# Design review: a minibinder against RsfS

A tryptophan on a β-strand marks this site on the ribosomal silencing factor RsfS from *Spirochaeta africana*. Around it lie other strand residues, several loops and a helical stretch rich in aromatic side chains. The binder was a 90-residue helical miniprotein. All structures and binding changes described here were computed, and none was measured.

Target sequence: MEGEKLMKYDTQKIVTEAAEKIAEQAGKKTVALNVSAISGYTDYLIITTVQSHAQLQGLMNMLDDFLAAHDVQTRNPTKRPKDDQWAYVDCGDFVIHIMRPEARTFYELERLWHEAEVVYSQSADA

Starting binder sequence: SLEEKVKELLELLKEFEKDYLEYLKKKEELKKEKGEDSEEYKKLVKEMKEKIEKFKEFVKNNYPPEAREEIYKYVKDSPLFYIIAMLVLN

Here is the predicted structure of the unmutated complex.
């Protein structure tokens, strides 16, 4: 019964925890946006920046463990991109975008949803 | 048929993704040449915002929700395509 168990998840709590772990691990300028009023496909976006391929690999490994611990299945296969400019993890109720600084500046994802509620924003000195 | 609608929509989205990427490249070039305050830069941004709204309205009027939802099954390792779909299929 594919639809019955989803009605009671506290997705924002999971999203906030993921964003916090991303920021602790290596993510910079991490934000989480509530896009549920704007998008029918997902409810939250997490956007973060990594400075190196090694940081990307470390975040992807941590996210694999985090998602397994929360019984979250991805809609796309979690894999390491050959190009480390922009990776994403589609968790269904939220999607995580991991970008190098150049890609983040070029694509300007936050501007596409500038009206969305910010539910997490990383402190500069966390 | 639903399959035909999904195929049509997928092709339109791939073309829009291509146009959006070209827009991003033109925007970056224009920022370097004339700056973000130039009328040319502002016009380029405004025109793409209008194209996005027109495309959203066209999709809403011509493709049923079932076809729009099926598109996400074709998202493969293309974060730009995923973002374009999110932006225009709602």
């Amino acid at each position: 019964m594919e639809g019955e168990k989803l009605m009671k998840y506290d997705t924002q709590k999971i999203v906030t925890e993921a964003a916090e772990k991303i920021a602790e691990q290596a993510g910079k300028k991490t934000v989480a946006l509530n896009v549920s009023a704007i998008s029918g496909y997902t409810d939250y976006l997490i956007i973060t920046t990594v400075q190196s391929h090694a940081q990307l690999q470390g975040l992807m490994n941590m996210l694999d463990d985090f998602l397994a611990a929360h019984d979250v299945q991805t809609r796309n296969p979690t894999k390491r991109p050959k190009d480390d400019q922009w990776a994403y993890v589609d968790c269904g109720d939220f999607v995580i975008h991991i970008m190098r600084p150049e890609a983040r500046t070029f694509y300007e994802l936050e501007r596409l949803w500038h009206e969305a509620e910010v539910v997490y924003s990383q402190s500069a000195d966390a | 048929s639903l399959e035909e609608k999904v195929k049509e929509l997928l092709e339109l989205l791939k073309e829009f993704e291509k146009d959006y990427l070209e827009y991003l490249k033109k925007k970056e070039e224009l920022k370097k040449e004339k700056g973000e305050d130039s009328e040319e830069y502002k016009k380029l941004v405004k025109e793409m915002k209008e194209k996005i709204e027109k495309f959203k309205e066209f999709v809403k009027n011509n493709y049923p929700p079932e076809a729009r939802e099926e598109i996400y099954k074709y998202v493969k390792d293309s974060p730009l395509f995923y973002i374009i779909a999110m932006l225009v299929l709602n």

At the outset, the binder's helix 4 lay across target Trp86, Tyr88 and His97, while its helix 1 met target Phe106, Tyr107 and Glu108. Each candidate was built from the best design so far, called the working design, and compared with it. Substitutions always refer to the binder.

## Helix 4 and the loop before it

Computationally, the binder carrying V75D+L80A bound far less favorably than the starting design. In helix 4, Leu80 had packed against target Trp86 and Tyr107, which alanine only grazed. In the loop, Val75 had brushed target Tyr88, whereas aspartate lay against target Lys79. Lost nonpolar packing is a plausible cause, though the substitutions were not separated.

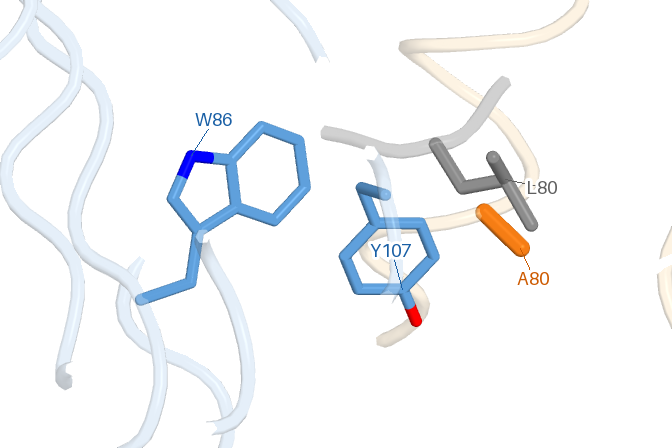
L80A beside target Trp86 and Tyr107, with the old side chain in gray, the new one in orange and target residues in blue. These views use one predicted model apiece and draw its polar contacts as dashes; the discussion ignores those that don't recur across predictions.

Following D77E+M86E+L87T, the target was predicted to be bound worse than by the working design. Loop residue 77 lost its salt bridge to target Lys79. In helix 4, Glu86 hydrogen-bonded to target Ser39 but gave up methionine's packing on Thr42 and Leu45, and Thr87 scarcely reached target Leu112, where leucine had packed. The new polar contact apparently did not repay these losses.

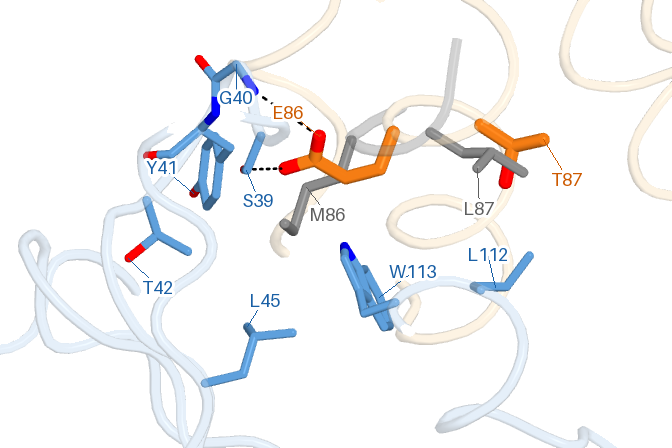
M86E+L87T with target Ser39, Thr42, Leu45, Leu112 and Trp113.

Following V75N, the modelled complex showed essentially unchanged binding, and the substitution was not kept. Asparagine made no steady target contact, so valine's light touch on target Tyr88 seemed dispensable. This hinted that the earlier loss arose from Ala80, although aspartate's charge could also have mattered.

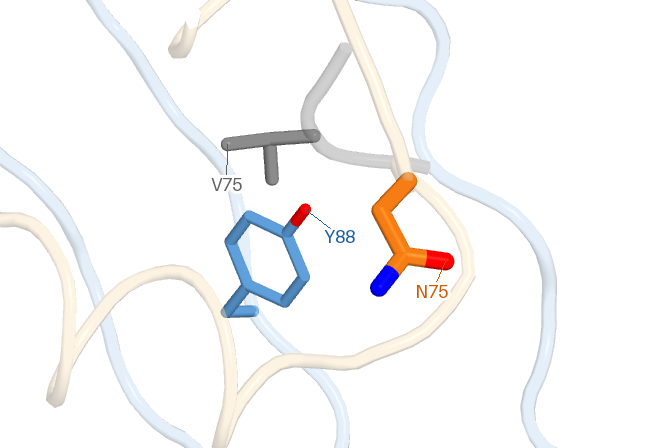
V75N near target Tyr88.

## Helix 1 and the target's aromatic pair

The binder carrying L21Y+R68K+E69D was computed to bind more favorably and became the working design. In helix 1, Tyr21 packed on target Phe106 and Tyr107, which leucine had hardly reached. Positions 68 and 69, in helix 3, made no steady target contact before or after. Elsewhere, binder Lys25 settled against target Phe106, and binder Asp77 lost its salt bridge. The added aromatic packing was suggestive, but the gain belonged to the whole set.

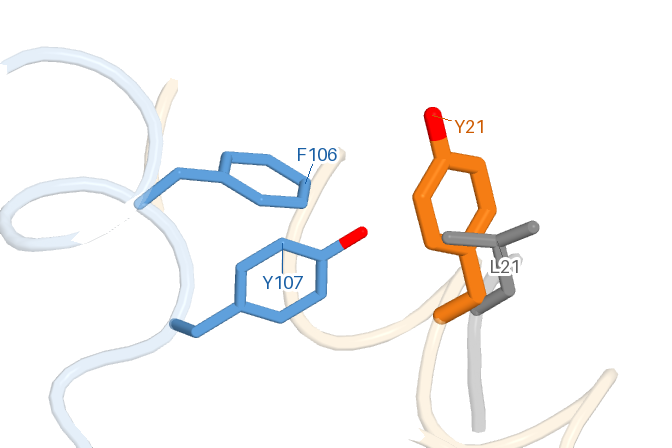
L21Y beside target Phe106 and Tyr107.

## The target's strands and adjoining loop

Following Y82W, the target was predicted to be bound far worse. In helix 4, tryptophan retained tyrosine's packing on target Tyr41, Val95 and His97 and also reached Leu45. However, binder Tyr21 came away from target Tyr107, and binder Leu80 from target Trp86. The larger ring may have disturbed the seating of the whole binder.

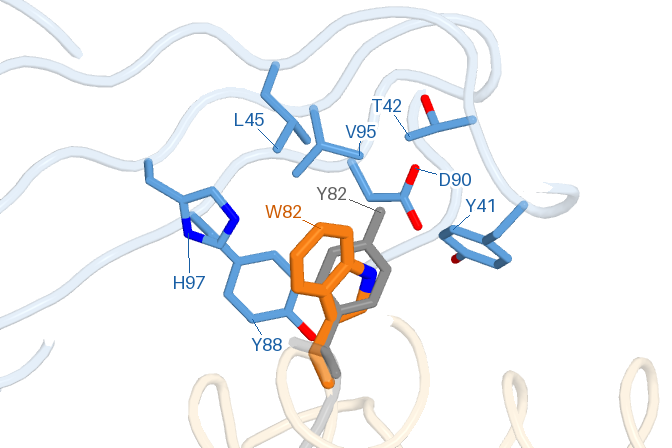
Y82W among target Tyr41, Leu45, Val95 and His97.

Following P79Y, the modelled complex showed severely impaired binding. Pro79, at the start of helix 4, had packed against target Trp86 and Tyr88. Tyrosine could not be placed reliably, so its contacts offered no explanation. Proline is compact and suits a helix's first turn, and either property might have been missed.

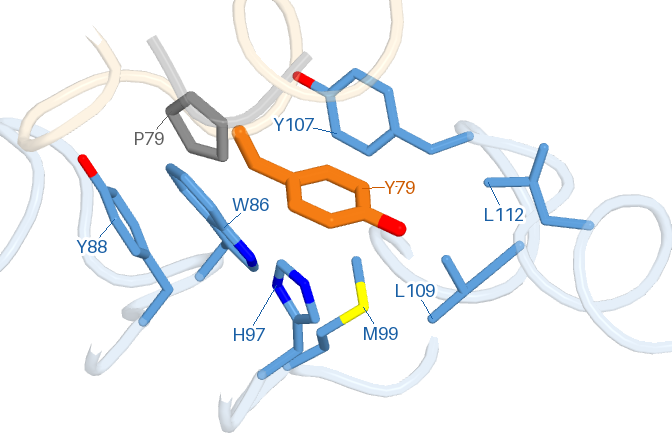
P79Y near target Trp86 and Tyr88.

Computationally, the binder carrying K76Y bound more favorably, and the substitution was carried forward. In the loop before helix 4, Lys76 had packed on target Asn76 and made backbone hydrogen bonds to target Thr78 and Tyr88. Tyrosine instead lay across target Arg75, Asn76, Pro77 and Tyr88, while binder Asn90 gained packing on target Gly40 and Tyr41. A broad ring probably covered this surface better than a flexible chain.

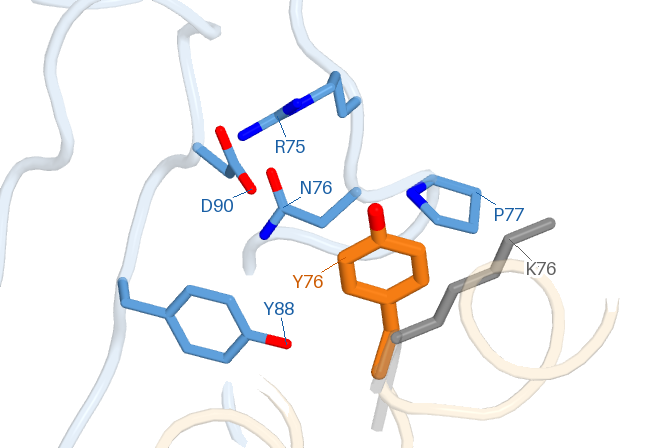
K76Y with target Arg75, Asn76, Pro77 and Tyr88.

## The charged edge and the contacts of Tyr82

Following E36R, the target was expected to be bound worse. Binder Glu36, in a loop, had formed a salt bridge with target Arg111 while lying close to Glu108. Arginine reversed this arrangement, pairing with Glu108 but approaching Arg111. Charge alone did not explain the result, though binder Tyr82 also lost its hydrogen bond and packing with target Asp90.

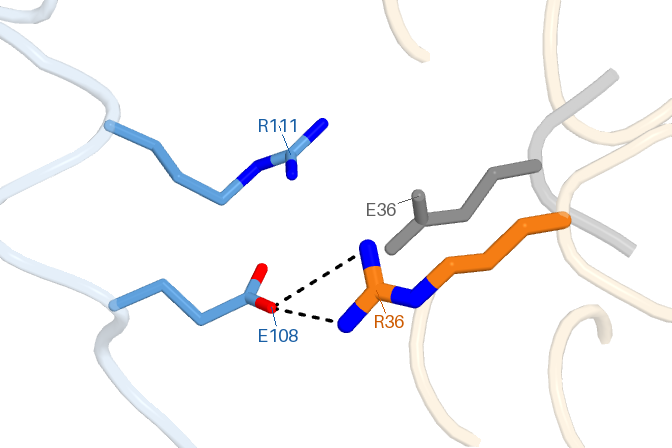
E36R near target Glu108 and Arg111.

Following Y82S, the complex showed greatly impaired binding in the prediction. Tyr82 had packed on target Tyr41, Tyr88 and Asp90 and hydrogen-bonded to Asp90, whereas serine made no steady contact. A hydroxyl was apparently of little use without the ring that filled the space and carried it to the target.

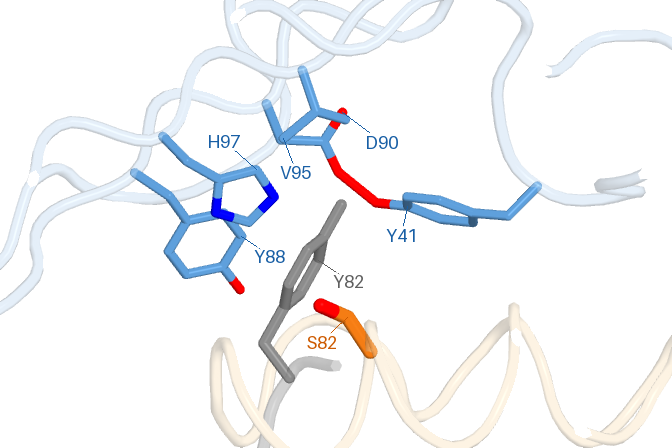
Y82S with target Tyr41, Tyr88 and Asp90.

## Around target Phe106 and Leu109

Computationally, the binder carrying L24W bound less favorably than the working design. Like leucine, tryptophan packed from helix 1 onto target Phe106 and Tyr107, and it added a hydrogen bond to the Tyr107 backbone. Meanwhile, binder Ile83 lost target Leu109, and binder Leu87 lost target Leu112. Extra bulk on helix 1 may have loosened helix 4.

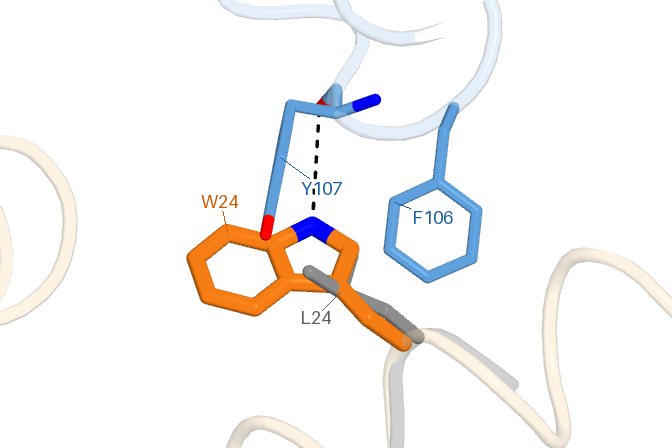
L24W against target Phe106 and Tyr107.

Following E28H, the target was predicted to be bound better, and the working design took up the substitution. In helix 1, glutamate had only packed on target Phe106. Histidine kept that contact, hydrogen-bonded to the Phe106 backbone and packed on target Glu108. It can donate a hydrogen bond where glutamate normally cannot, and removing a negative charge near Glu108 may also have helped.

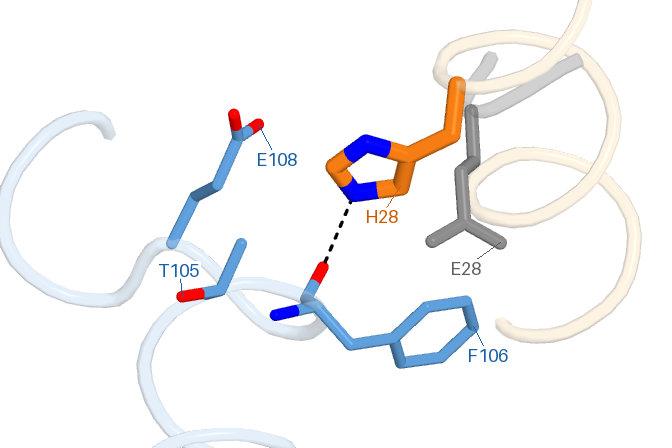
E28H with target Thr105, Phe106 and Glu108.

Following S78T+I83V, the modelled complex showed improved binding, and both substitutions were retained. Loop residue Thr78 brushed target Tyr88, where serine had made no steady contact. In helix 4, Val83 kept isoleucine's packing on target Trp86 and Leu109 but left His97. Binder Tyr76 gained packing on target Asp90, and binder Tyr82 on target Val95. The pair may have let this region settle more closely.

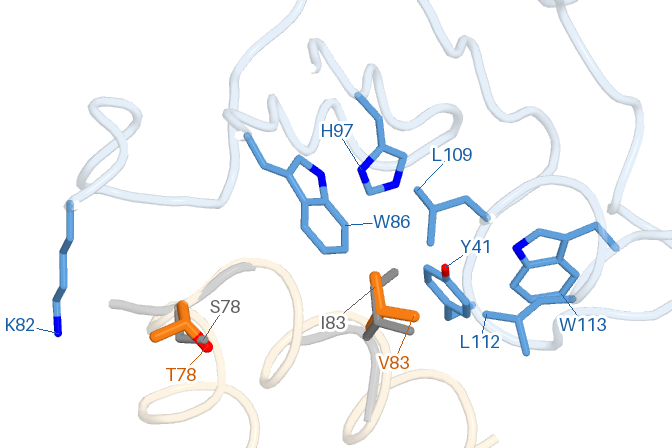
S78T+I83V near target Trp86, His97 and Leu109.

## The nonpolar face of helix 4

The binder carrying L80A+Y82M+L87M was computed to bind far less favorably. Ala80 still met target Trp86 and Tyr107, though with a smaller side chain. Met82 packed on target Tyr41 and Tyr88 but lost Val95 and the hydrogen bond to Asp90. Met87 only grazed target Leu112, whereas leucine had rested on Trp113. With so much of the helix face altered, no single cause could be assigned.

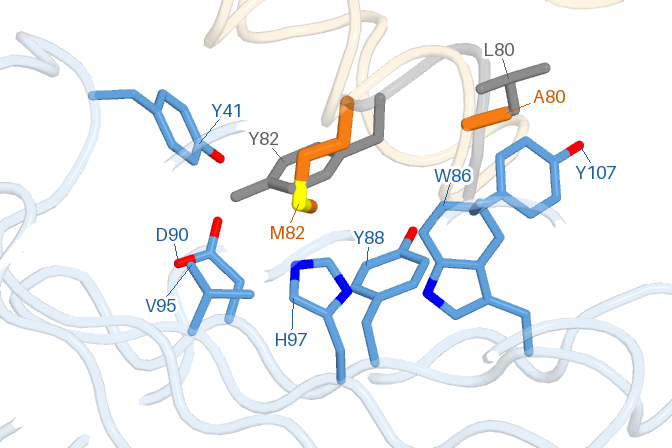
L80A+Y82M with target Tyr41, Trp86, Tyr88, Asp90, Val95 and Tyr107.

Following L80F, the target was predicted to be bound about as well as before, and leucine stayed. Phenylalanine packed on the same target residues, Trp86 and Tyr107. The position seemed to accept either large hydrophobic side chain, with no advantage for a ring.

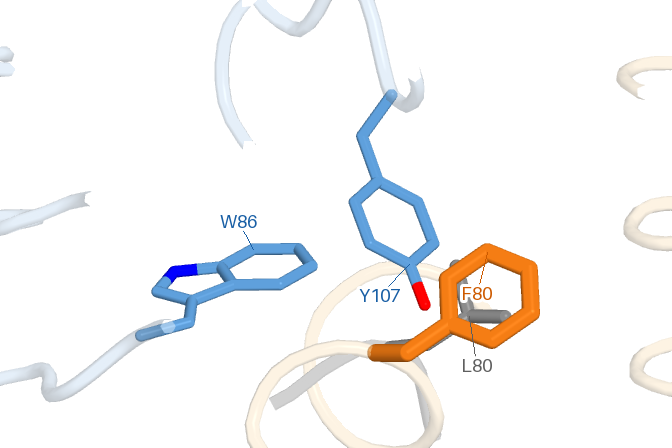
L80F beside target Trp86 and Tyr107.

## The flanks of the interface

Following K27E+K49R+Y76L, the modelled complex showed impaired binding. In helix 1, Glu27 replaced a salt bridge to target Glu108 with a like-charge approach. In helix 2, Arg49 hydrogen-bonded to target His114, which lysine had barely reached. Leu76 packed only on target Asn76, losing tyrosine's wider coverage and the hydrogen bond it was by then making to target Asp90. Repulsion, lost packing or both could have been responsible.

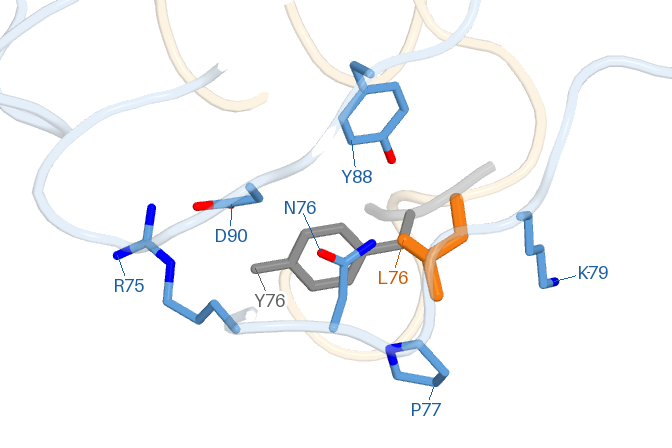
Y76L with target Arg75, Asn76, Pro77, Tyr88 and Asp90.

Computationally, the binder carrying K27R+H28E+Y76K bound less favorably. Arg27 kept the salt bridge to target Glu108 and hydrogen-bonded to the backbone of target Phe106 and Tyr107, but came close to target Arg111. Glu28 lost histidine's hydrogen bond, and Lys76 traded the ring's contacts for a backbone hydrogen bond to target Tyr88. Because these reversions undid earlier predicted gains, arginine's own effect remained unknown.

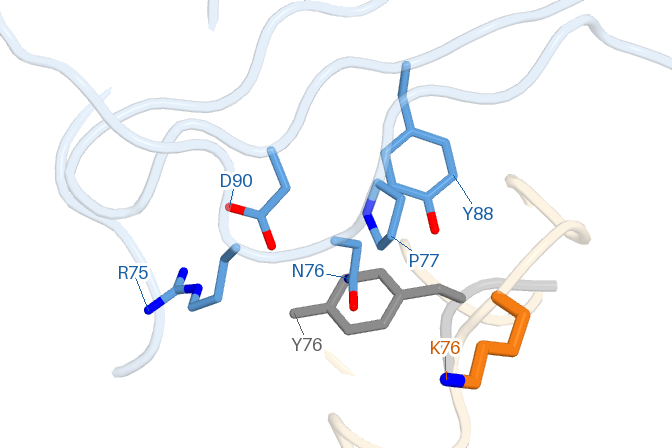
Y76K with target Arg75, Asn76, Pro77, Tyr88 and Asp90.

## Aromatic side chains on helices 1 and 4

Following Y21I, the target was expected to be bound about equally well, and tyrosine was kept. Isoleucine barely reached target Phe106 and lost Tyr107, while binder His28 gained a hydrogen bond to the backbone of target Thr105. That bond may have compensated, or Tyr21 may have contributed less than its packing suggested.

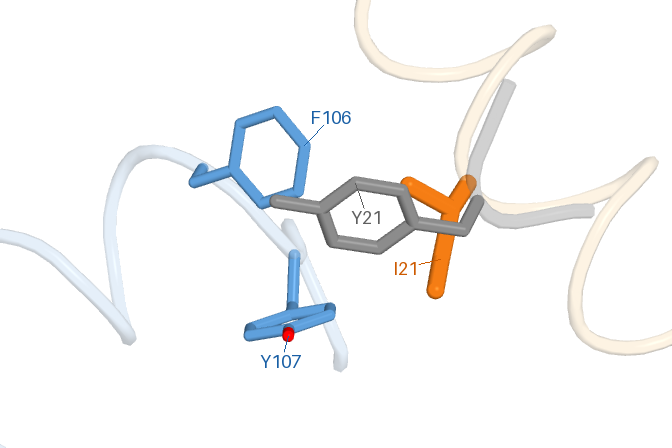
Y21I near target Phe106 and Tyr107.

Following Y82L, the modelled complex showed impaired binding. Leucine packed on target Tyr41 and Tyr88 but lost Val95 and the hydrogen bond to Asp90. Together with the other replacements here, this suggested that nonpolar bulk recovered only part of what tyrosine's shape and hydroxyl supplied.

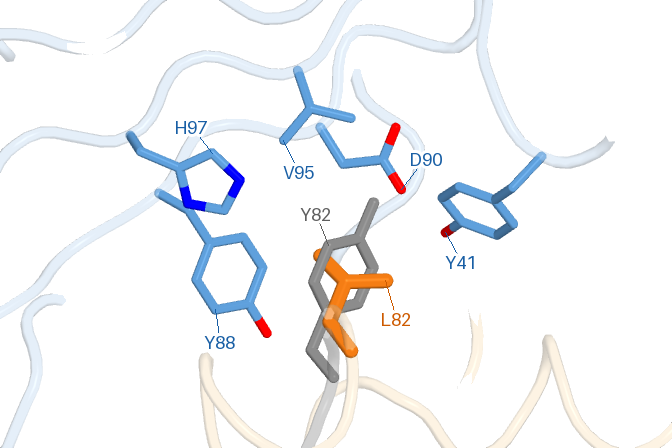
Y82L among target Tyr41, Tyr88, Asp90 and Val95.

## What the target wants from a binder

The best design carried L21Y+E28H+R68K+E69D+K76Y+S78T+I83V. It was predicted to bind far better than the starting design, and its interface was modelled with confidence.

Final binder sequence: SLEEKVKELLELLKEFEKDYYEYLKKKHELKKEKGEDSEEYKKLVKEMKEKIEKFKEFVKNNYPPEAKDEIYKYVYDTPLFYVIAMLVLN

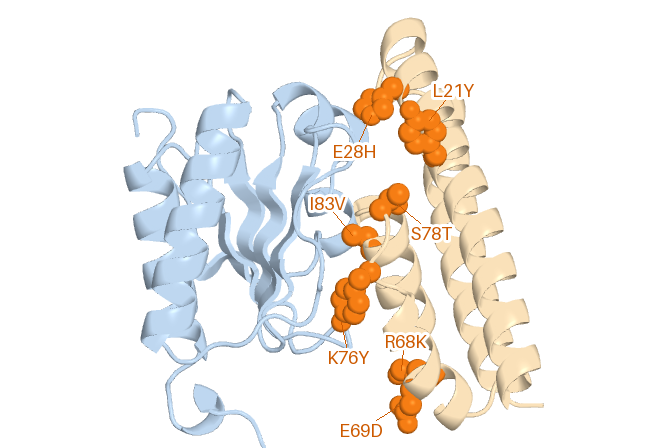
The final complex, with the target in pale blue, the binder in pale orange and side chains that differ from the start as orange spheres.

Over the target's strands, the predictions favored tyrosine at binder position 82, packing on target Tyr88 and Val95 and hydrogen-bonding to Asp90. They favored another tyrosine at 76, covering target Arg75 through Pro77. Around target Trp86, they favored proline at binder position 79 and leucine or phenylalanine at 80, with valine at 83 supported only alongside Thr78. Binder Met86 and Leu87 completed this nonpolar face, though neither was tested alone.

On helix 1, the predictions favored leucine at 24 against target Phe106 and Tyr107, and histidine at 28 to bond with the Phe106 backbone. Position 21 accepted tyrosine or isoleucine. At the charged edge, the best design paired binder Lys27 with target Glu108 and binder Glu36 with target Arg111.

The predictions disfavored larger rings at binder positions 24, 79 and 82, smaller side chains at 82, and charge reversal at 36. Combinations containing Ala80, Glu27 or polar residues at 86 and 87 also fared poorly. A new hydrogen bond was not enough in itself, since several candidates gained one while losing packing and were predicted to bind worse.